Nanobody substitutions against a DUF7674 family protein

The starting design is a 121-residue nanobody (VHH) set against a DUF7674 family protein from Enterobacterales, possibly just one domain of it. All structures and outcomes here come from computer prediction, not from experiment.

Target sequence: MKNSTTNYIRVFTEKSEYIKNAVNICLEYWSPEEAPLILLFASIGKALANQFDELSDTERELLFQHVEDGMLSNDDDLATAVATGLVESIVNASNGNDELWRRIEKKLGSESQKHAIAWRNFGQ

Starting design: QVQLVESGGGLVQPGGSLRLSCAASGITLSDYNAGWYRQAPGKQRELVARSYSDGSTDYADSVKGRFTISRDNDKSTVYLQMNSLKPEDTAVYYCNIYRIDWEVVKIISSWGQGTQVTVSS

Structure prediction before any mutation:
């Protein structure tokens, strides 16, 4: 895992104990092997959606801005992992709960929102 | 320098018991999760049991009710009590310790060299 990707994930774990716990579970499930990057990002996205209402307004702003920063990364591998792992997981975890989706949609940055809406409309 | 030394393996008849020990040096064992793995000839290494730093445990289905993992953090030692041993338990048994390094978001782990357990008539 590249240092830039490591740093990106660490920021999430520093800002939310819920996300740190999700990352912990994923890393331990795959132990002693390295967890697949896409699944690690999926764990983060799922935690963001499932714990959305437990987050403060400040936490939501910081965490969802960090998602958008990943979508805009000059590291193409990181940006792809954020889009396909993290953002798509947020959408999948909100399926069947339109009220939650509407609240999440309001917090998504421009590039995150474009990808999430496209994914949601595609049939997931 | 982290070192893990397994002991307590040997030859035992079916239905017998053995107690494996794993002495861990160079670490504070209470900060680590610990596990026993085994590898039979021609097979992949597989998880047998885990002892998490929070006190919880986990077991492979094939050993539940027969094996018990435990630890003594003061002696820096992890144990595997193996009862009702079967020929299919024959393998090299490895001790593993790990923790998550949150600075780099990675598993940091160490392995012992293994101890042979042979269950044969």
């Amino acid at each position: 895992m590249k240092n830039s990707t490591t740093n990106y994930i660490r920021v999430f774990t520093e800002k939310s104990e819920y996300i740190k716990n999700a990352v912990n579970i994923c890393l331990e499930y795959w132990s002693p092997e390295e967890a697949p990057l896409i699944l690690l990002f999926a764990s983060i996205g799922k935690a963001l959606a499932n714990q959305f209402d437990e987050l403060s307004d400040t936490e939501r702003e910081l965490l969802f801005q960090h998602v958008e920063d990943g979508m805009l990364s000059n590291d193409d591998d990181l940006a792809t992992a954020v889009a396909t792992g993290l953002v798509e997981s947020i959408v999948n975890a909100s399926n069947g709960n339109d009220e939650l989706w509407r609240r999440i949609e309001k917090k998504l940055g421009s590039e995150s929102q474009k990808h999430a809406i496209a994914w949601r409309n595609f049939g997931q | 320098q982290v070192q893990l030394v397994e002991s307590g393996g040997g030859l035992v008849q079916p239905g017998g018991s053995l107690r494996l020990s794993c002495a861990a040096s160079g670490i504070t064992l209470s900060d680590y999760n610990a596990g026993w793995y085994r590898q039979a000839p021609g097979k992949q290494r597989e998880l047998v049991a885990r002892s998490y730093s929070d006190g919880s445990t986990d077991y492979a289905d094939s050993v539940k009710g027969r094996f018990t993992i435990s630890r003594d953090n003061d002696k820096s030692t992890v144990y595997l009590q193996m009862n009702s041993l079967k020929p299919e338990d024959t393998a090299v048994y490895y001790c593993n310790i790990y923790r998550i390094d949150w600075e780099v978001v990675k598993i940091i782990s160490s392995w012992g060299q293994g101890t042979q357990v042979t269950v044969s008539s």

Numbering runs sequentially along each chain rather than by an antibody scheme, and target residues are labelled as such. The nanobody leans mainly on its CDR3 loop. Y98, I100, W102 and I107 cover a helical stretch from target K20 to E28, while positions 103 to 106 meet the region from target M1 to R10. N33 in CDR1 hydrogen-bonds to target E28, and framework residues Y37 and W111 rest against target P32, in a loop. Each variant is built from and compared with the incumbent, the best design so far.

1. Q: Y52 in CDR2 grazes target E28, and E103 in CDR3 makes a backbone hydrogen bond to target R10. Does predicted binding rise after Y52K and E103Y? A: Yes, it rises sharply, and this variant becomes the incumbent. K52 forms a salt bridge with target E28, though N33 loses its bond there. Y103 keeps the backbone bond and also lies against target R10. Charge pairing and a ring beside an arginine are both plausible gains, but their shares cannot be separated.

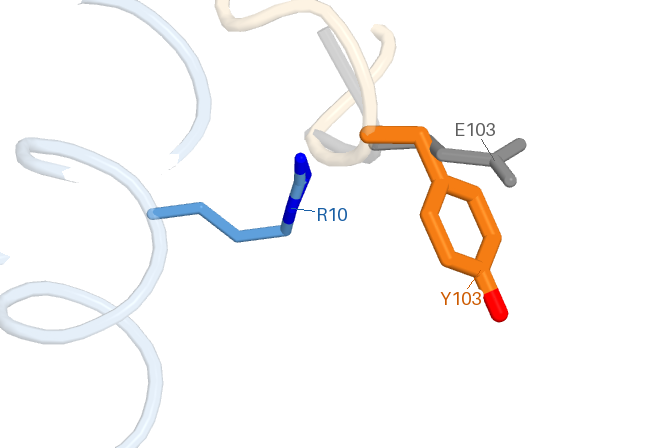
E103Y beside target R10, with the old side chain gray, the new one orange and target residues blue. These views use one predicted model apiece and draw its polar contacts as dashes; the text counts only contacts that most of the models share.

2. Q: W102 covers target T13, K20, V23 and N24, while V104 skims target M1 and T6. Do W102L and V104L raise predicted binding? A: They don't; it is about flat, and the incumbent stays. L102 reaches only target K20 and N24, and L104 remains peripheral. Y37, N96 and Y98 gain contacts at target S31 and P32, perhaps offsetting the smaller footprint.

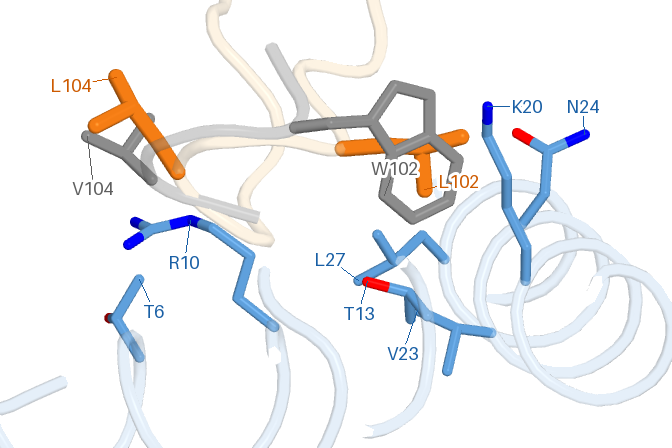
W102L and V104L with target T6, R10, T13, K20, V23, N24 and L27.

3. Q: Y98 touches and hydrogen-bonds to target E28, and Y103 lies along target R10. Does the Y98F, Y103R variant improve predicted binding? A: No, it is a regression. F98 touches target E28 and S31 but lacks the hydroxyl for the bond. R103 keeps only the backbone bond and brings positive charge near target R10. Either change could explain the loss.

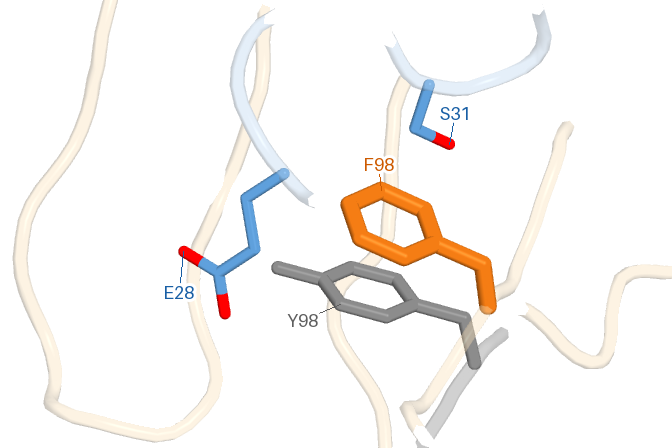
Y98F with target E28 and S31.

4. Q: I100 in CDR3 sits against target N24 and L27, and V104 has only glancing contacts. Would I100L with V104T tighten or loosen the modelled grip? A: Loosen it greatly. Both new residues touch what their predecessors did, while V105 shifts from target R10 toward T6. These contacts do not explain so large a drop.

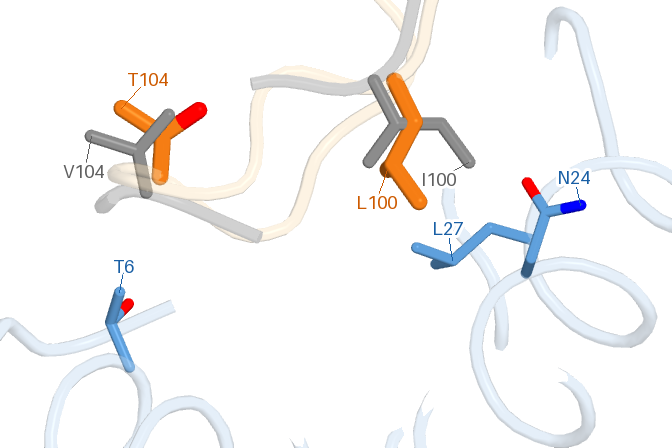
I100L and V104T with target T6, N24 and L27.

5. Q: Y103 contacts target R10, and V105 nestles against target I9 and R10. Does predicted binding rise after Y103I and V105I? A: No, it stays about level. I103 retains the backbone bond but gives up the side-chain packing, while I105 extends to target M1. A small loss and a small gain may cancel.

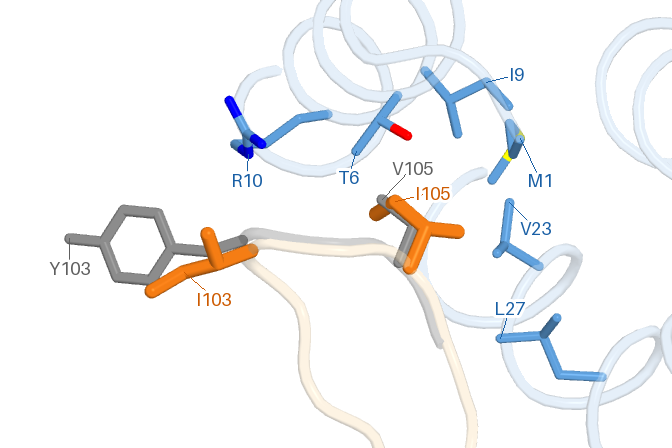
V105I and Y103I with target M1, T6, I9, R10, V23 and L27.

6. Q: V105 offers a small hydrophobic side chain to target I9 and R10. Does V105K raise predicted binding? A: It doesn't; it lowers it severely, and the variant cannot be placed reliably on the target. Lysine probably suits neither neighbour, bringing charge against an isoleucine and repelling an arginine.

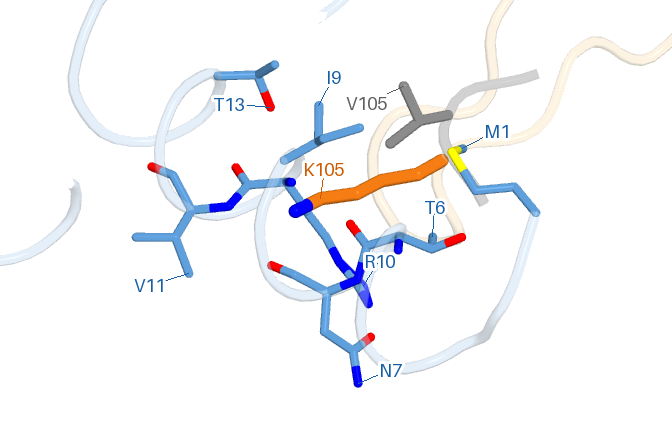
V105K laid onto the earlier design's pose, with target M1, T6, N7, I9, R10, V11 and T13.

7. Q: V104 skims target M1 and T6, V105 meets target I9 and R10, and I107 touches target L27 and E28. Is the V104L, V105I, I107N variant a predicted improvement? A: No, it falls behind. L104 stays marginal, I105 adds target M1 and T6, and N107 trades the old contacts for hydrogen bonds to target S31 and the backbone of P32. The added contacts leave the decline unexplained, and no single substitution can be blamed.

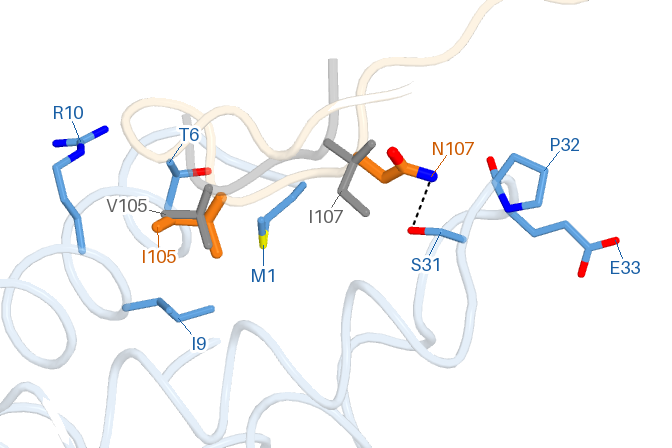
V105I and I107N with target M1, T6, I9, R10, S31, P32 and E33.

8. Q: W102 spreads its rings over target T13, K20, V23 and N24. Would W102S tighten or loosen the modelled grip? A: Loosen it, by a wide margin. S102 only brushes target K20 and N24. Gains at target S31 and P32 resemble those in variant 2, so the likely difference is that serine lacks the nonpolar bulk leucine still supplies.

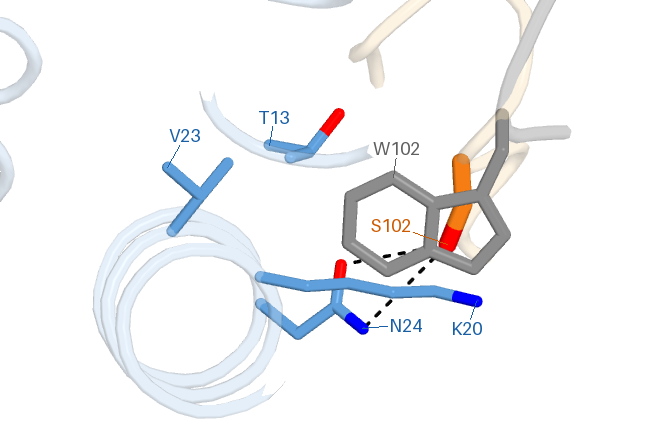
W102S with target T13, K20, V23 and N24.

9. Q: W102 covers the patch around target K20 and N24, V104 is peripheral, and I107 touches target L27 and E28. Does predicted binding rise after W102L, V104L and I107N? A: Yes, it rises, and all three pass into the new incumbent. L102 holds target K20 and N24, L104 remains marginal, and N107 hydrogen-bonds to target S31 and the backbone of E33. Only I107N separates this from variant 2, so it earns the credit here, probably because its amide suits the loop's polar groups. Variant 7 suggests that the benefit depends on the surrounding residues.

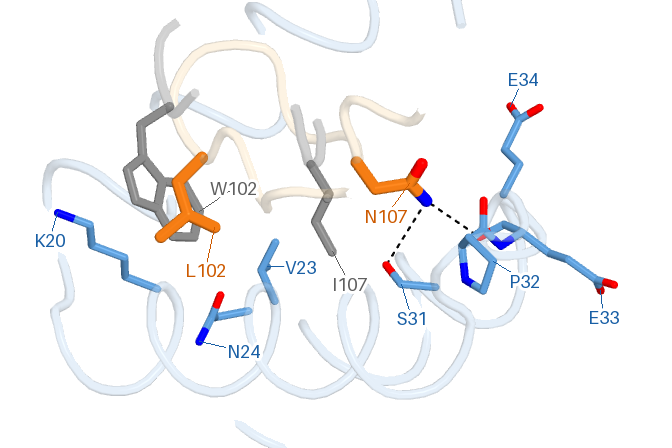
W102L and I107N with target K20, V23, N24, S31, P32, E33 and E34.

10. Q: In CDR3, N96 touches target P32, L102 meets target K20 and N24, and V105 now contacts target M1, T6 and I9. Do N96W, L102E and V105M raise predicted binding? A: They don't; it drops steeply, and no dependable binding arrangement emerges. Crowding at 96 or 105, or charge replacing nonpolar surface at 102, could each be responsible.

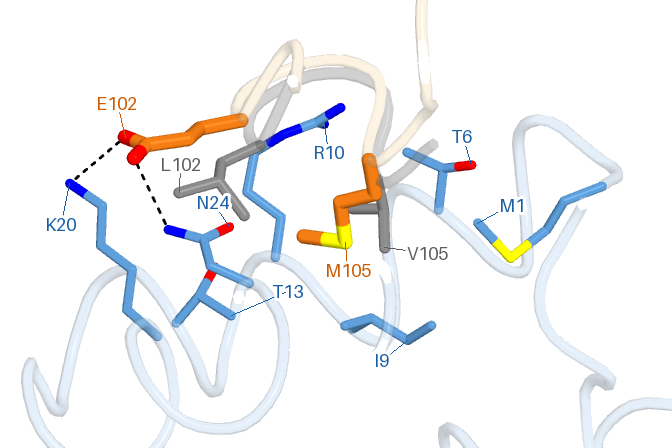
V105M and L102E with target M1, T6, I9, R10, T13, K20 and N24.

11. Q: I100 rests against target L27. Does the I100G variant improve predicted binding? A: No, it is a major regression. G100 keeps no consistent hold on the target, and Y98 loses its packing against target E28. Glycine removes a hydrophobic contact and probably makes CDR3 more flexible. Since variant 4 also fared poorly with leucine here, isoleucine's particular shape may matter.

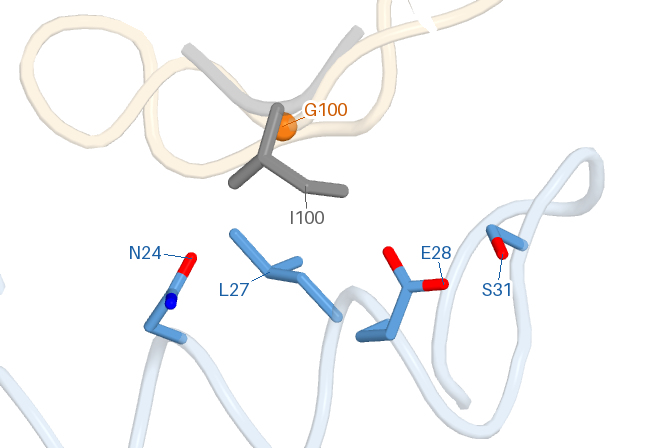
I100G with target N24, L27, E28 and S31.

12. Q: N33 in CDR1 now only grazes target E28. Would N33S tighten or loosen the modelled grip? A: Tighten it, and the substitution is carried forward. S33 is just as lightly engaged, and Y98 loses a contact with target P32, so the contacts do not account for the gain. A smaller side chain might leave more room around target E28.

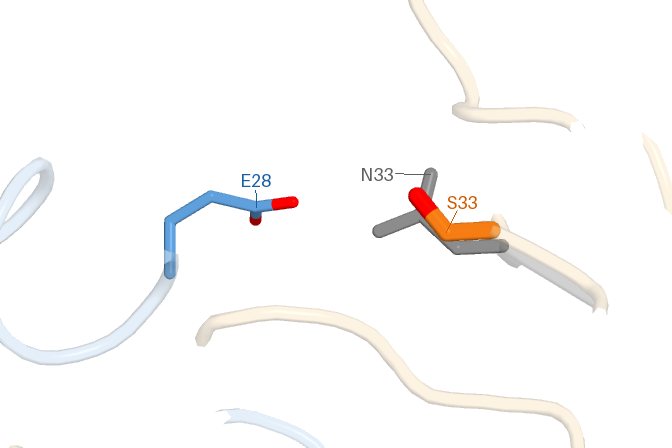
N33S beside target E28.

13. Q: S33 skims target E28, L102 meets target K20 and N24, and Y103 lies along target R10. Does predicted binding rise after S33I, L102F and Y103F? A: No, it falls a long way, despite a new salt bridge from framework R45 to target E33. I33 remains marginal, F102 loses target K20, and F103 keeps the tyrosine's contacts. Poorer fit at 102 or extra bulk at 33 may contribute, but neither is isolated.

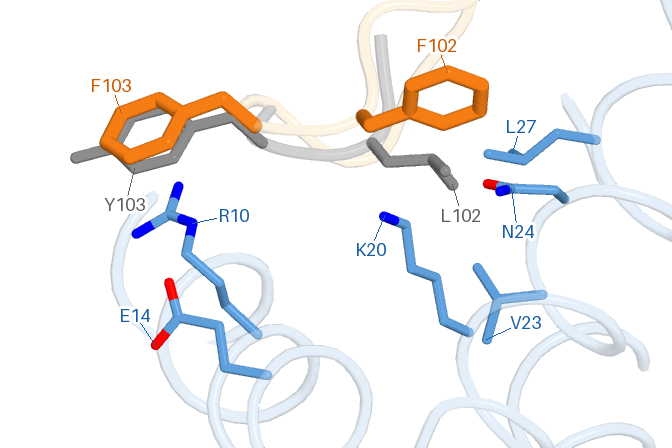
L102F and Y103F with target R10, E14, K20, V23, N24 and L27.

14. Q: L104 lightly touches target T6 and R10. Does L104Q raise predicted binding? A: It doesn't; it is essentially unchanged, and leucine stays. Q104 makes the same faint contacts, which suggests this side chain is exposed enough to be either polar or nonpolar.

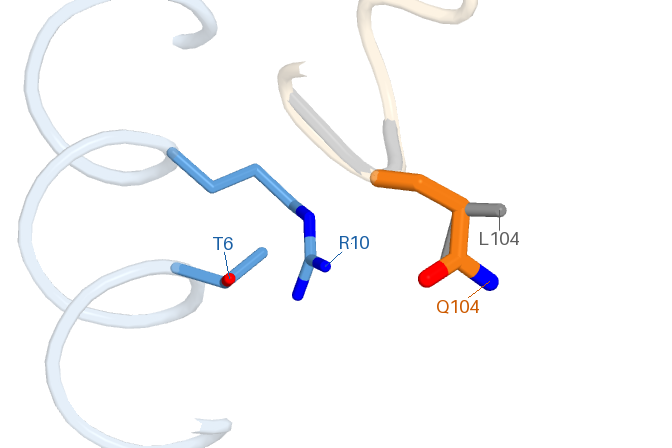
L104Q with target T6 and R10.

15. Q: Y98 hydrogen-bonds to target E28 and lies against it and target S31, while Y103 contacts target R10. Is the Y98I, Y103R variant a predicted improvement? A: No, it is a large step back. I98 touches target S31 and P32 but abandons target E28, whereas R103 keeps the contacts with target R10. The lost bond is a likely cause, though like charges at 103 may add to it.

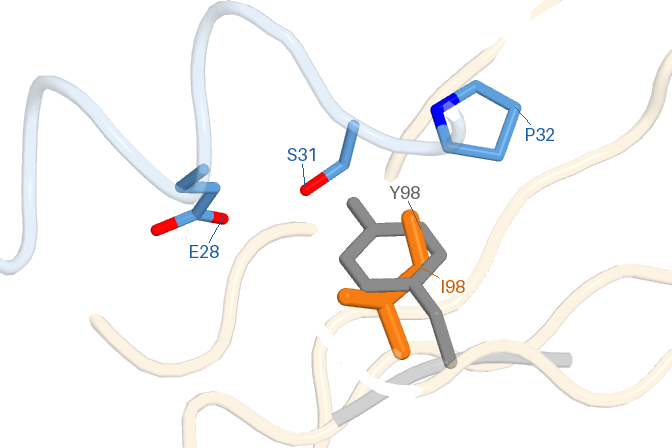
Y98I with target E28, S31 and P32.

16. Q: Y98 presents both a ring and a hydroxyl to target E28. Would Y98S alone tighten or loosen the modelled grip? A: Loosen it. S98 hydrogen-bonds to target S31 instead, and N107 loses its bond to the backbone of target E33. A hydroxyl alone seems insufficient without the ring's reach and packing.

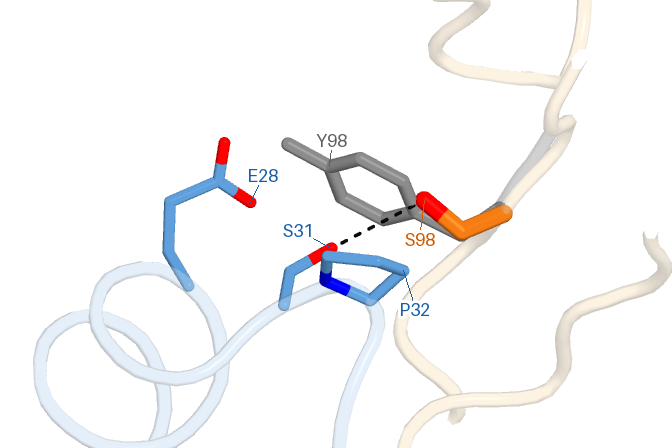
Y98S with target E28, S31 and P32.

17. Q: Y98 engages target E28 and S31, L102 meets target K20 and N24, and N107 grips the loop from target S31 to E33. Does predicted binding rise after Y98N, L102D and N107Y? A: No, it falls heavily, leaving no trustworthy model of the complex. Several anchoring positions change chemistry together, so the loss cannot be assigned to one.

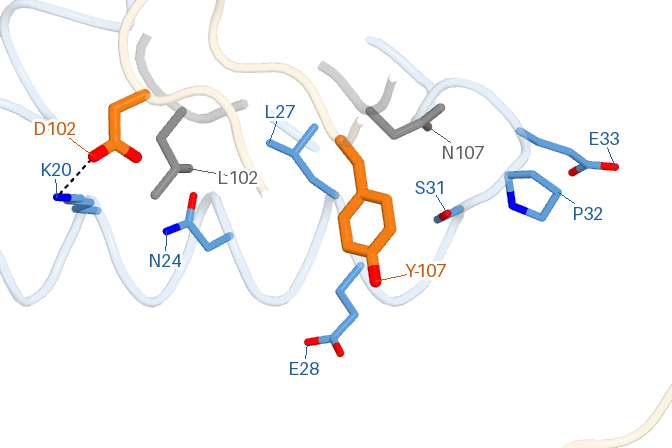
N107Y and L102D with target K20, N24, L27, E28, S31, P32 and E33.

The best design overall is variant 12, which carries N33S, Y52K, W102L, E103Y, V104L and I107N. It is predicted to bind far better than the starting design, and its interface is modelled with confidence.

Final design: QVQLVESGGGLVQPGGSLRLSCAASGITLSDYSAGWYRQAPGKQRELVARSKSDGSTDYADSVKGRFTISRDNDKSTVYLQMNSLKPEDTAVYYCNIYRIDLYLVKNISSWGQGTQVTVSS

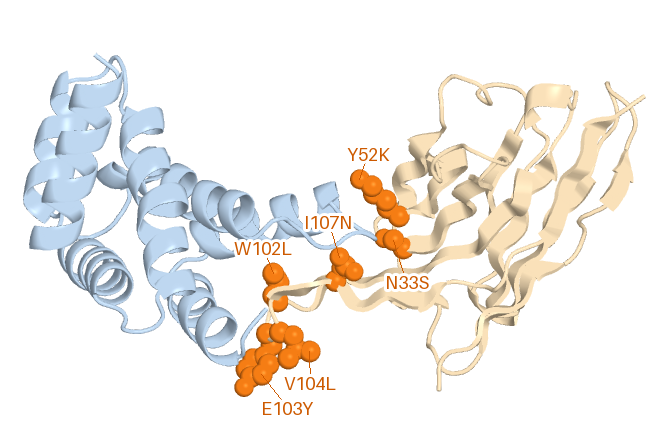
The whole final complex, with the target pale blue, the binder pale orange and side chains that differ from the start as orange spheres.

The predictions favor a CDR3 that lays nonpolar side chains along the target's helices and offers hydrogen bonds at their edge. That means isoleucine at 100 against target L27, leucine or tryptophan at 102 over target K20 and N24, and valine, or possibly isoleucine, at 105 near target I9. Tyrosine is preferred at 98, for its ring and its bond to target E28. Asparagine at 107 suits the target's S31 to E33 loop when accompanied by L102, L104 and V105, while Y37, N96 and W111 surround target P32.

They also favor serine at 33, and K52 together with Y103, although the K52 salt bridge is not among the final model's contacts. Position 103 keeps its backbone bond to target R10 across several side chains, and 104 accepts leucine or glutamine.

The clearest things to avoid are lysine at 105, glycine at 100 and serine at 98 or 102, each of which lowers predicted binding by itself. Acids at 102 and arginine at 103 also look unfavorable, though they appear only alongside other substitutions.